# What a DUF4936 protein asks of a nanobody

Near the end of an alanine-rich helix on this target sits an isoleucine that draws in three separate parts of the binder. The small, greasy patch around it is the heart of the site, with charged and polar residues along its borders. The target is a DUF4936 domain-containing protein from Betaproteobacteria, and the binder is a nanobody, a single antibody domain that binds mainly through three loops called CDRs. All the structures and outcomes below are computed, not measured, so every effect on binding should be read as a prediction.

Target sequence: MQTLFVYYKLPVTEHDKWRPQVEAFQNELRQKWSGLSTSLMQRPEATPEGIETWMEIYSHEKGVTQEIMDSIAALAIAHGLPPKRMAEFFIPLR

Starting nanobody: QVQLVESGGGSVQAGGSLRLSCAASGSTSDDHFDGWFRQAPGKEREGVAALIPRSLSAYYANSVKGRFTVSLDNAKNTVYLQMNSLKPEDTALYYCAAHIWSKGGPLLFGGKDYWGQGTQVTVSA

Residues are numbered sequentially along each chain shown. The isoleucine is the target's Ile77. In the starting model, the binder's Phe33, Phe37 and Ala50 all rest against it. Nearby, Ile52 and Tyr59 cover the target's Ala74, and Trp101 lies on Met69. Each variant below is compared with the running best, which at first is the starting design.

1. Is binding better after two substitutions, leucine in place of Phe33 in CDR1 and isoleucine in place of Leu108 in CDR3, or not? Not better; it is predicted to be about unchanged, and the starting design remains the running best. Phe33 sits against the target's Ala73 and Ile77. Leu33 keeps both and adds Ala74, while Ile108 gains Met86, where Leu108 had no steady contact. A likely reason for the small effect is that both swaps exchange one nonpolar side chain for another.

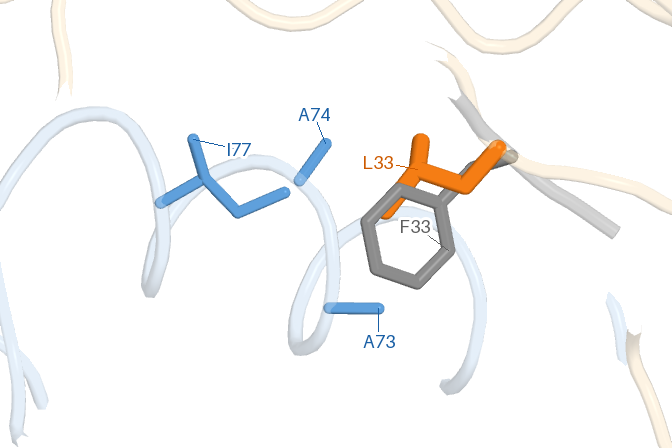
Leucine in place of Phe33, with the old side chain in gray, the new one in orange and the target's Ala73, Ala74 and Ile77 in blue. These views use one predicted model apiece and draw its polar contacts as dashes; a bond that most other predictions lack is treated as absent in the text.

2. Is the nanobody a worse binder with serine in place of Asp31, in CDR1, than the running best is? No, it is predicted to bind about the same, so the running best stays. Asp31 lies beside the target's Gln66. The variant's pose is too uncertain to show what Ser31 touches. Gln66 carries no charge, so the aspartate's negative charge probably had little to pair with there.

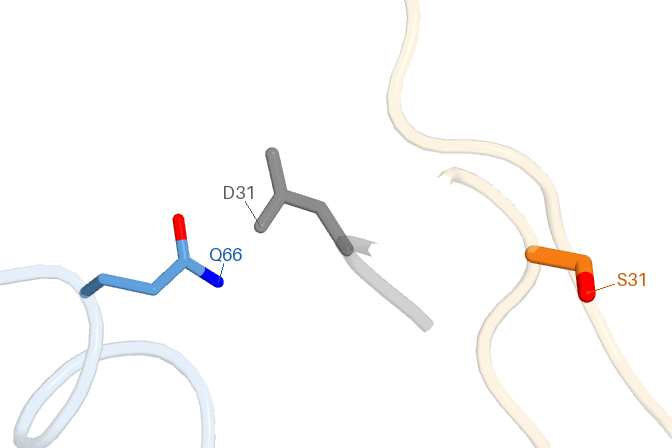
Serine in place of Asp31, laid onto the earlier design's pose, with the target's Gln66.

3. How is the thermodynamic favourability of binding affected by leucine in place of Asp113, late in CDR3? It is predicted to be about unaffected, and the running best is kept. Asp113 only grazes the target's Lys84, and Leu113 only grazes Pro83 instead. Elsewhere, the binder's Pro106 comes to rest on Glu88. With such slight contact before and after, this position probably has little say in binding.

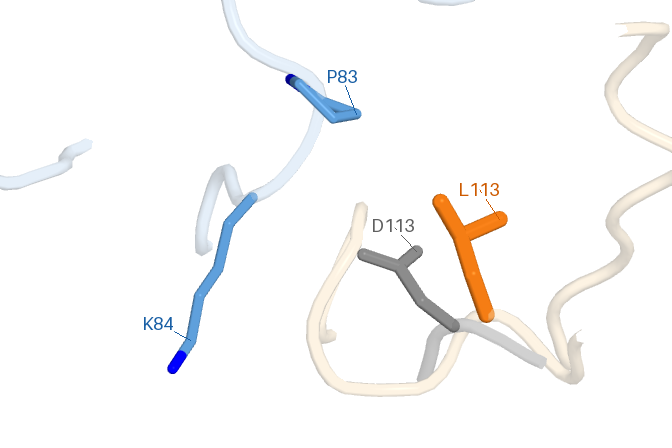
Leucine in place of Asp113, with the target's Pro83 and Lys84.

4. Is binding better after proline replaces Ala50, at the start of CDR2, or not? Not. It is predicted to be worse, and the running best stands. Ala50 is a small side chain tucked against the target's Ala74 and Ile77. The variant gives no clear pose, so its contacts can't be read. Proline is bulkier and stiffens the backbone, which may disturb a snug spot.

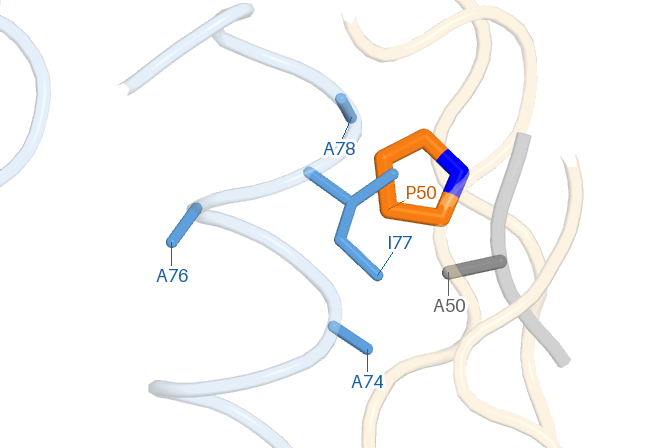
Proline in place of Ala50, laid onto the earlier design's pose, with the target's Ala74, Ala76, Ile77 and Ala78.

5. Is the nanobody a worse binder with glutamate in place of Tyr59, in CDR2, than the running best is? Yes, it is predicted to bind worse, so the substitution is dropped. Tyr59 lays its ring on the target's Ala74 and Leu75. Where Glu59 ends up is unclear in the model. A charged side chain is probably a poor stand-in for an aromatic ring on this nonpolar surface.

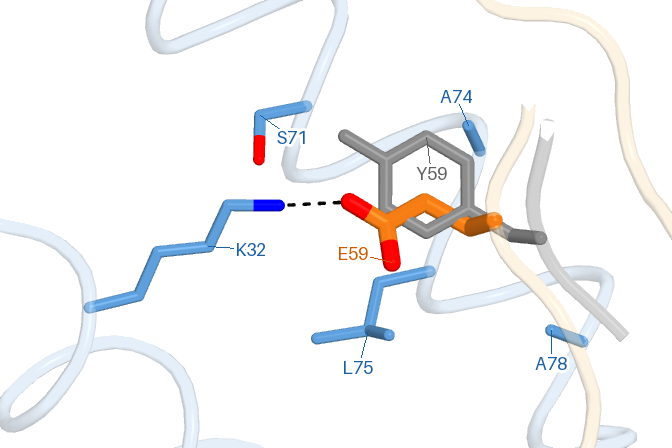
Glutamate in place of Tyr59, with the target's Lys32, Ser71, Ala74, Leu75 and Ala78.

6. How is the thermodynamic favourability of binding affected by leucine at the same position, in place of Tyr59? It is predicted to go down, and the running best remains as it was. The tyrosine's contacts with the target's Ala74 and Leu75 are again at stake, and again the variant's pose is too vague to replace them with new ones. Leucine is nonpolar, so greasiness alone doesn't seem to be enough. It lacks both the aromatic ring and the polar hydroxyl of tyrosine.

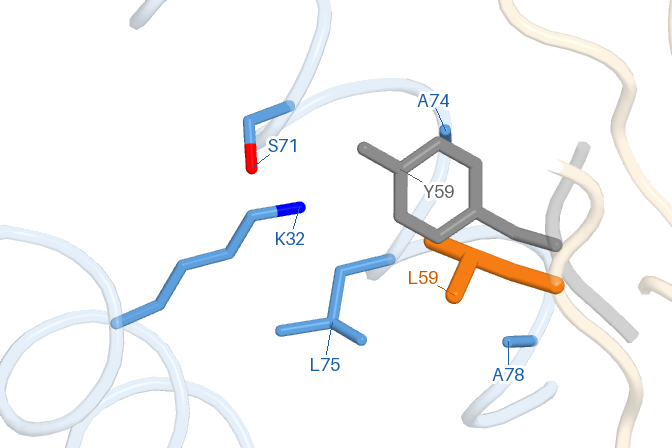
Leucine in place of Tyr59, with the target's Lys32, Ser71, Ala74, Leu75 and Ala78.

7. Is binding better after aspartate replaces Ser57 in CDR2 and proline replaces Lys103 in CDR3, or not? Better, yes, by prediction, and this variant becomes the running best. Ser57 had no steady contact, whereas Asp57 just reaches the target's Lys32. Position 103 touches nothing steadily before or after, though the binder's Phe109 now rests on Pro83. The opposite charges of Asp57 and Lys32 may help, but the two substitutions came together and their shares can't be separated.

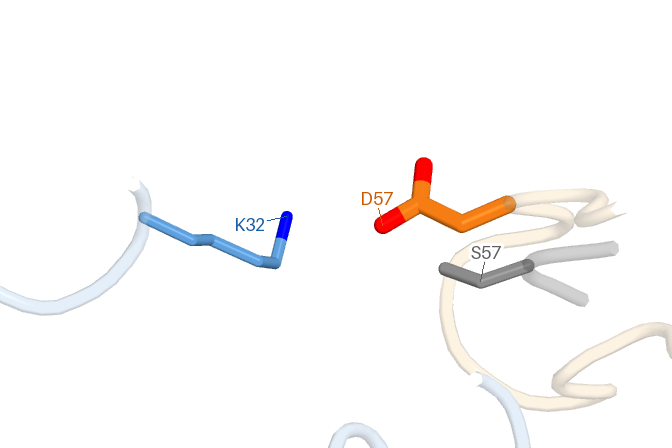
Aspartate in place of Ser57, with the target's Lys32.

8. Is the nanobody a worse binder with isoleucine in place of Arg54 in CDR2 and lysine in place of Gly104 in CDR3 than the running best is? Yes, it is predicted to bind worse, and the running best is unchanged. Arg54 forms a salt bridge with the target's Asp70, while Gly104 grazes Phe89. Neither new side chain has a readable position. Isoleucine can't form a salt bridge, which may account for some of the loss, but the lysine could also contribute.

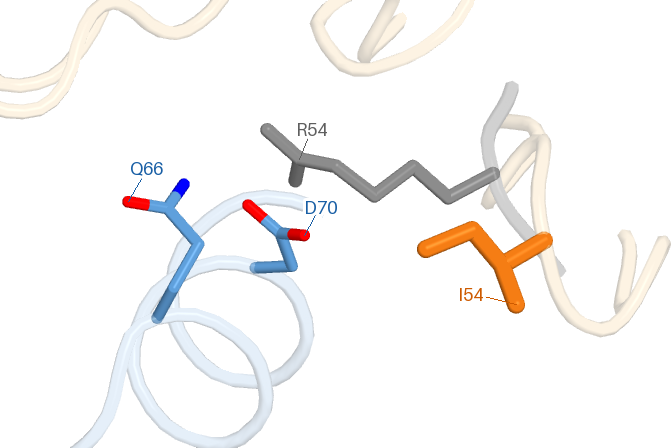
Isoleucine in place of Arg54, with the target's Gln66 and Asp70.

9. How is the thermodynamic favourability of binding affected by tryptophan in place of His99, early in CDR3? It is predicted to be about unaffected, so His99 stays in the running best. The histidine has no steady contact, while Trp99 lies on the target's Ile77. At the same time, the binder's Phe109 lets go of Pro83. One nonpolar contact gained and another lost may roughly cancel.

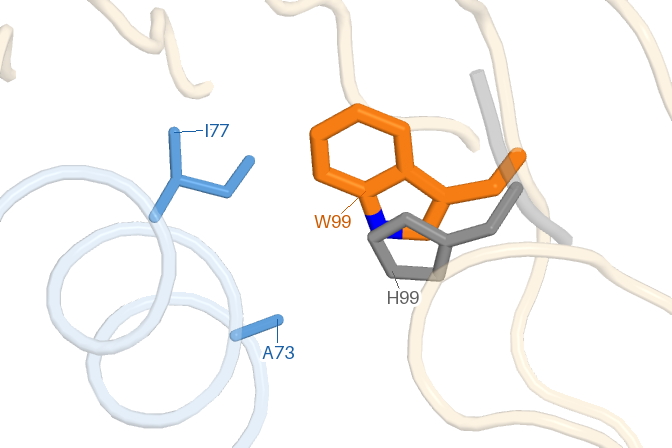
Tryptophan in place of His99, with the target's Ala73 and Ile77.

10. Is binding better after glycine replaces Leu107, in the middle of CDR3, or not? Better, yes, it is predicted, and the glycine is carried forward in a new running best. Leu107 had rested its side chain on the target's Ala87. Gly107 instead forms backbone-to-backbone hydrogen bonds with Arg85 and Ala87, and its neighbour Leu108 settles on Arg85. With no side chain in the way, the two backbones can probably come together more easily.

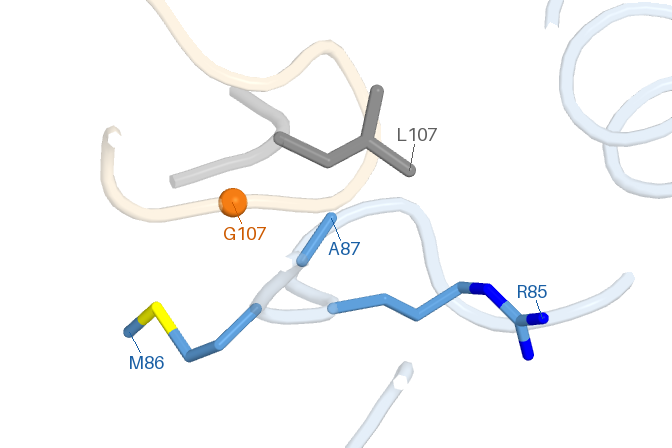
Glycine in place of Leu107, with the target's Arg85, Met86 and Ala87.

11. Is the nanobody a worse binder with arginine in place of Phe33 and aspartate in place of Trp101 than the running best is? Yes, it is predicted to bind far worse, and both aromatics stay. Phe33 covers the target's Ala73 and Ile77, and Trp101 covers Met69. The variant's pose is too uncertain to place either new side chain. Two charged groups are probably ill suited to such nonpolar ground, though the pair doesn't show which does more harm.

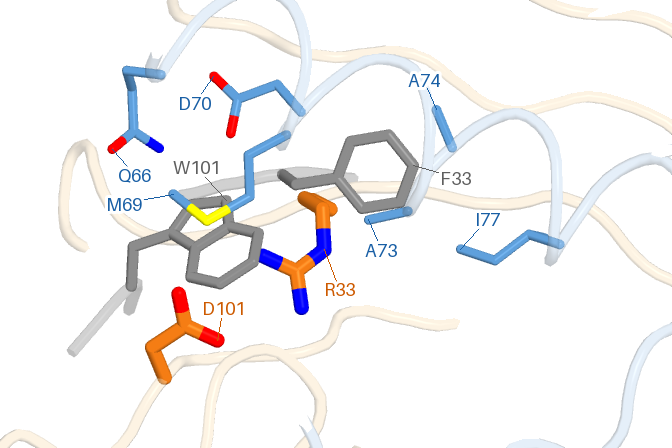
Arginine in place of Phe33 and aspartate in place of Trp101, with the target's Gln66, Met69, Asp70, Ala73, Ala74 and Ile77.

12. How is the thermodynamic favourability of binding affected by glutamate in place of Gly105 and proline in place of Gly107, both in CDR3? It is predicted to go down a long way, and the running best keeps its glycines. Gly105 grazes the target's Ala87, while Gly107 makes the backbone hydrogen bonds with Arg85 and Ala87. None of this can be traced in the variant's unclear pose. Proline's backbone can form fewer hydrogen bonds than glycine's, a plausible part of the loss, but the glutamate came with it.

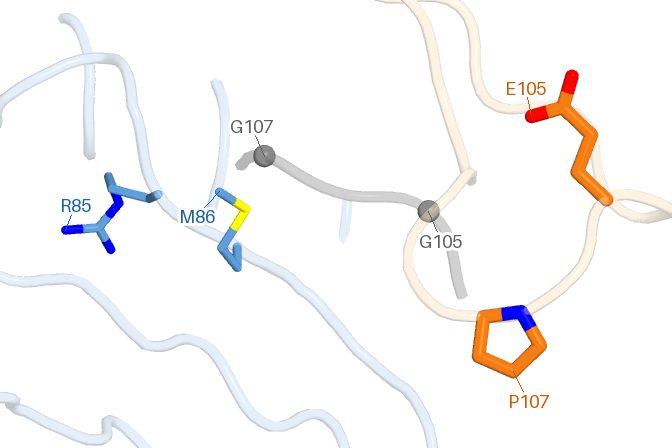
Proline in place of Gly107 and glutamate in place of Gly105, laid onto the earlier design's pose, with the target's Arg85 and Met86.

13. Is binding better after aspartate replaces Tyr59, or not? Not. It is predicted to be far worse, and the tyrosine is kept. In the running best, Tyr59 hydrogen-bonds to the target's Lys32 as well as lying on Ala74 and Leu75. The contacts of Asp59 can't be made out. Its charge is opposite to that of Lys32, yet this apparently doesn't make up for losing the large ring.

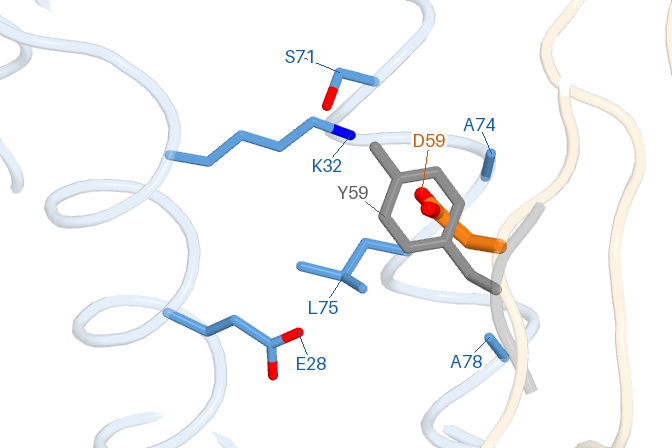
Aspartate in place of Tyr59, with the target's Glu28, Lys32, Ser71, Ala74, Leu75 and Ala78.

14. Is the nanobody a worse binder with valine in place of Phe33 than the running best is? No, it is predicted to bind better, and it takes over as the running best. Phe33 sat against the target's Ala73 and Ile77; Val33 sits against Asp70, Ala73 and Ala74. Trp101 also gains Ala73. Against that, Pro106 loses Met86, Leu108 loses Arg85 and Phe109 loses Ile77. A smaller nonpolar side chain may fit better beside the alanines, but the contacts don't fully explain the gain.

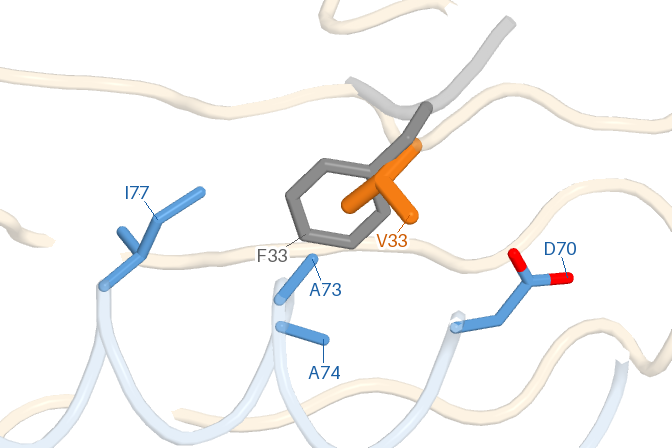
Valine in place of Phe33, with the target's Asp70, Ala73, Ala74 and Ile77.

15. How is the thermodynamic favourability of binding affected by tyrosine in place of Ile52 and threonine in place of Asp57, both in CDR2? It is predicted to go down sharply, so neither is kept. Ile52 nestles against the target's Asp70 and Ala74, and Asp57 now forms a full salt bridge with Lys32. The variant's contacts are unreadable. Threonine has no charge to offer Lys32, and tyrosine is much larger than isoleucine; either could be to blame.

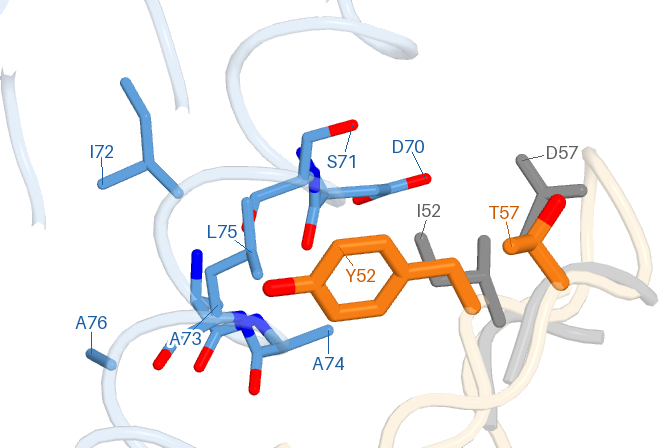
Tyrosine in place of Ile52 and threonine in place of Asp57, laid onto the earlier design's pose, with the target's Asp70, Ser71, Ile72, Ala73, Ala74, Leu75 and Ala76.

16. Is binding better after isoleucine replaces Trp101, in CDR3, or not? Better, yes, by prediction, and this is the new running best. Trp101 lay on the target's Met69 and Ala73 and hydrogen-bonded to Asp70. Ile101 keeps the two nonpolar contacts, and its backbone hydrogen-bonds to Gln66. Nearby, the binder's Pro103 gains Leu4, Met69 and Ala87. The smaller side chain may leave room for the loop to settle closer.

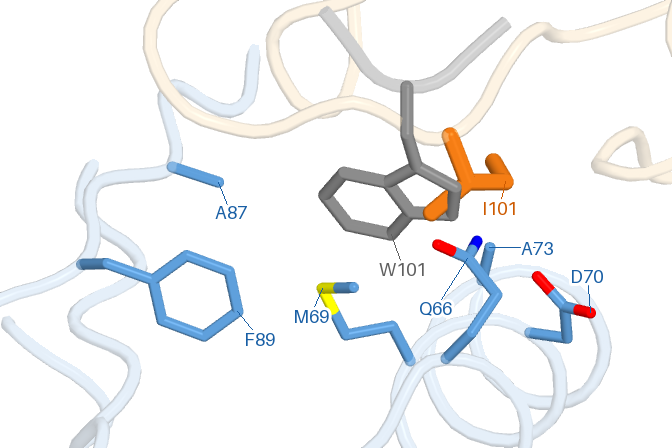
Isoleucine in place of Trp101, with the target's Gln66, Met69, Asp70, Ala73, Ala87 and Phe89.

17. Is the nanobody a worse binder with asparagine in place of Asp57 and proline in place of Gly110 than the running best is? Yes, it is predicted to bind far worse, and the running best holds. Asp57 loses its salt bridge with the target's Lys32, and Asn57 finds no steady partner. Pro110 does rest on Ala87, which Gly110 only brushed. But the whole pose shifts, costing Tyr59 its hydrogen bond to Lys32 and Ile101 its bond to Gln66. The missing charge on asparagine probably matters, though the proline may share the blame.

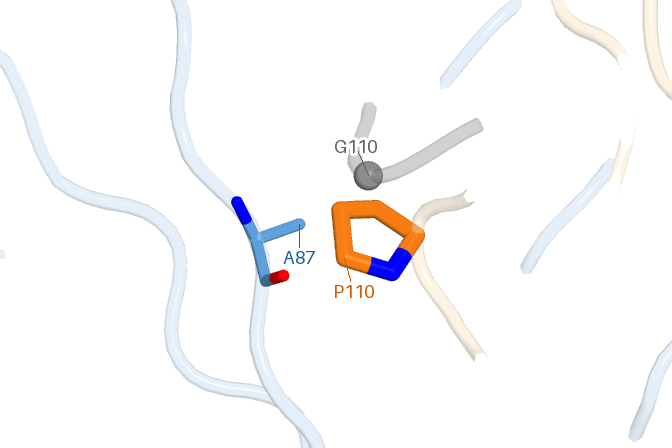
Proline in place of Gly110, with the target's Ala87.

18. How is the thermodynamic favourability of binding affected by phenylalanine in place of His99 and valine in place of Phe109, both in CDR3? It is predicted to go up, and the variant becomes the running best. His99 only skimmed the target's Ile77, while Phe99 rests firmly on it. Phe109 had touched Ala73, Ala76 and Arg85, with a backbone hydrogen bond to Arg85; Val109 moves onto Leu4, Met69, Ile72 and Ala73. Gly105 and Gly107 pick up backbone hydrogen bonds with Ala87 and Arg85, and Pro106 reaches Met86, though Pro103 loses Ala87. Better nonpolar contact is a likely cause, but the pair can't be split.

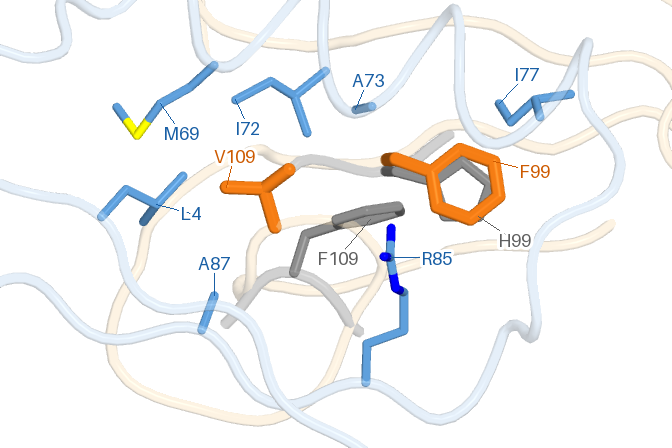
Valine in place of Phe109 and phenylalanine in place of His99, with the target's Leu4, Met69, Ile72, Ala73, Ile77, Arg85 and Ala87.

19. Is binding better after leucine replaces Ile52 and isoleucine replaces Tyr59, both in CDR2, or not? Not. It is predicted to be far worse, and the running best is unchanged. Ile52 touches the target's Asp70 and Ala74, while Tyr59 covers Ala74 and Leu75 and hydrogen-bonds to Lys32. The variant's pose doesn't reveal what replaces them. Isoleucine can't make the tyrosine's side-chain hydrogen bond, a probable part of the cost.

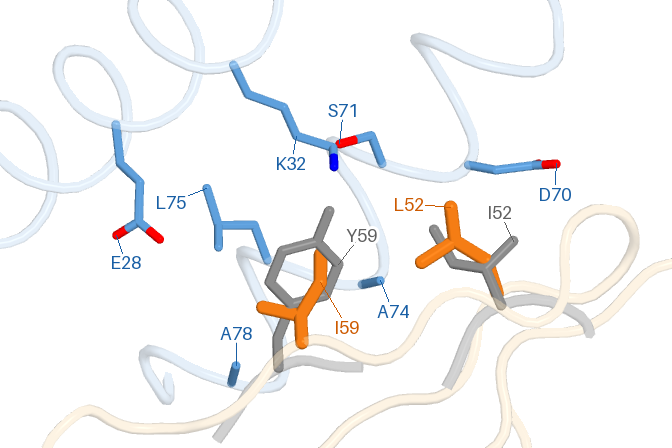
Isoleucine in place of Tyr59 and leucine in place of Ile52, with the target's Glu28, Lys32, Asp70, Ser71, Ala74, Leu75 and Ala78.

The best design overall is therefore the one with Phe99 and Val109, which also carries Val33, Asp57, Ile101, Pro103 and Gly107. It is predicted to bind far better than the starting nanobody.

Final nanobody: QVQLVESGGGSVQAGGSLRLSCAASGSTSDDHVDGWFRQAPGKEREGVAALIPRSLDAYYANSVKGRFTVSLDNAKNTVYLQMNSLKPEDTALYYCAAFIISPGGPGLVGGKDYWGQGTQVTVSA

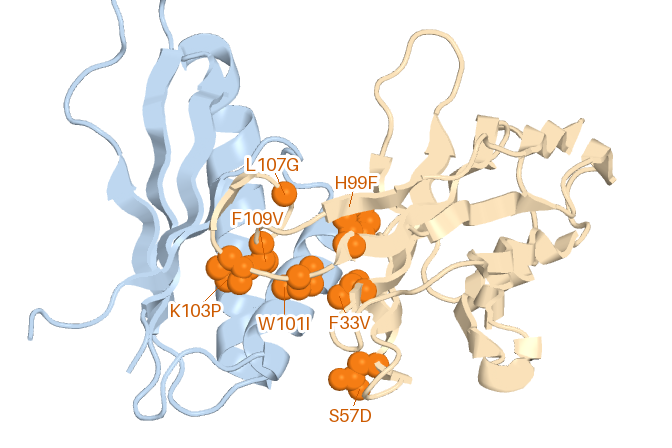
The whole final complex, with the target in pale blue, the binder in pale orange and the side chains that differ from the start as orange spheres.

What does this target want from a binder? The predictions favor modest nonpolar side chains over its alanine-rich helix. Valine at 33 and isoleucine at 101 each helped alone, while charged residues placed at both positions together did badly. Ala50 is best left small, since proline there cost binding. Phe99 and Val109 look favorable as a pair.

Tyr59 is the clearest residue to keep. Glutamate, leucine and aspartate each failed there alone, and isoleucine failed alongside a change at 52. The position seems to need an aromatic ring that can also hydrogen-bond to the target's Lys32. Ile52 is probably worth keeping too, though it was only ever changed with a partner.

Around the greasy center, charge should match charge. Asp57 pairs with the target's Lys32, and Arg54 pairs with Glu67 in the final model. Losing either charge went with weaker predicted binding, always alongside a second substitution.

Along the target's Arg85 to Ala87 strand, the predictions favor a CDR3 that pairs backbone to backbone. Glycine at 107 helped alone, and bulk or stiffness at the loop's glycines is best avoided, although those losses came from paired changes. Positions 31 and 113 appear forgiving, so they are poor places to look for large gains.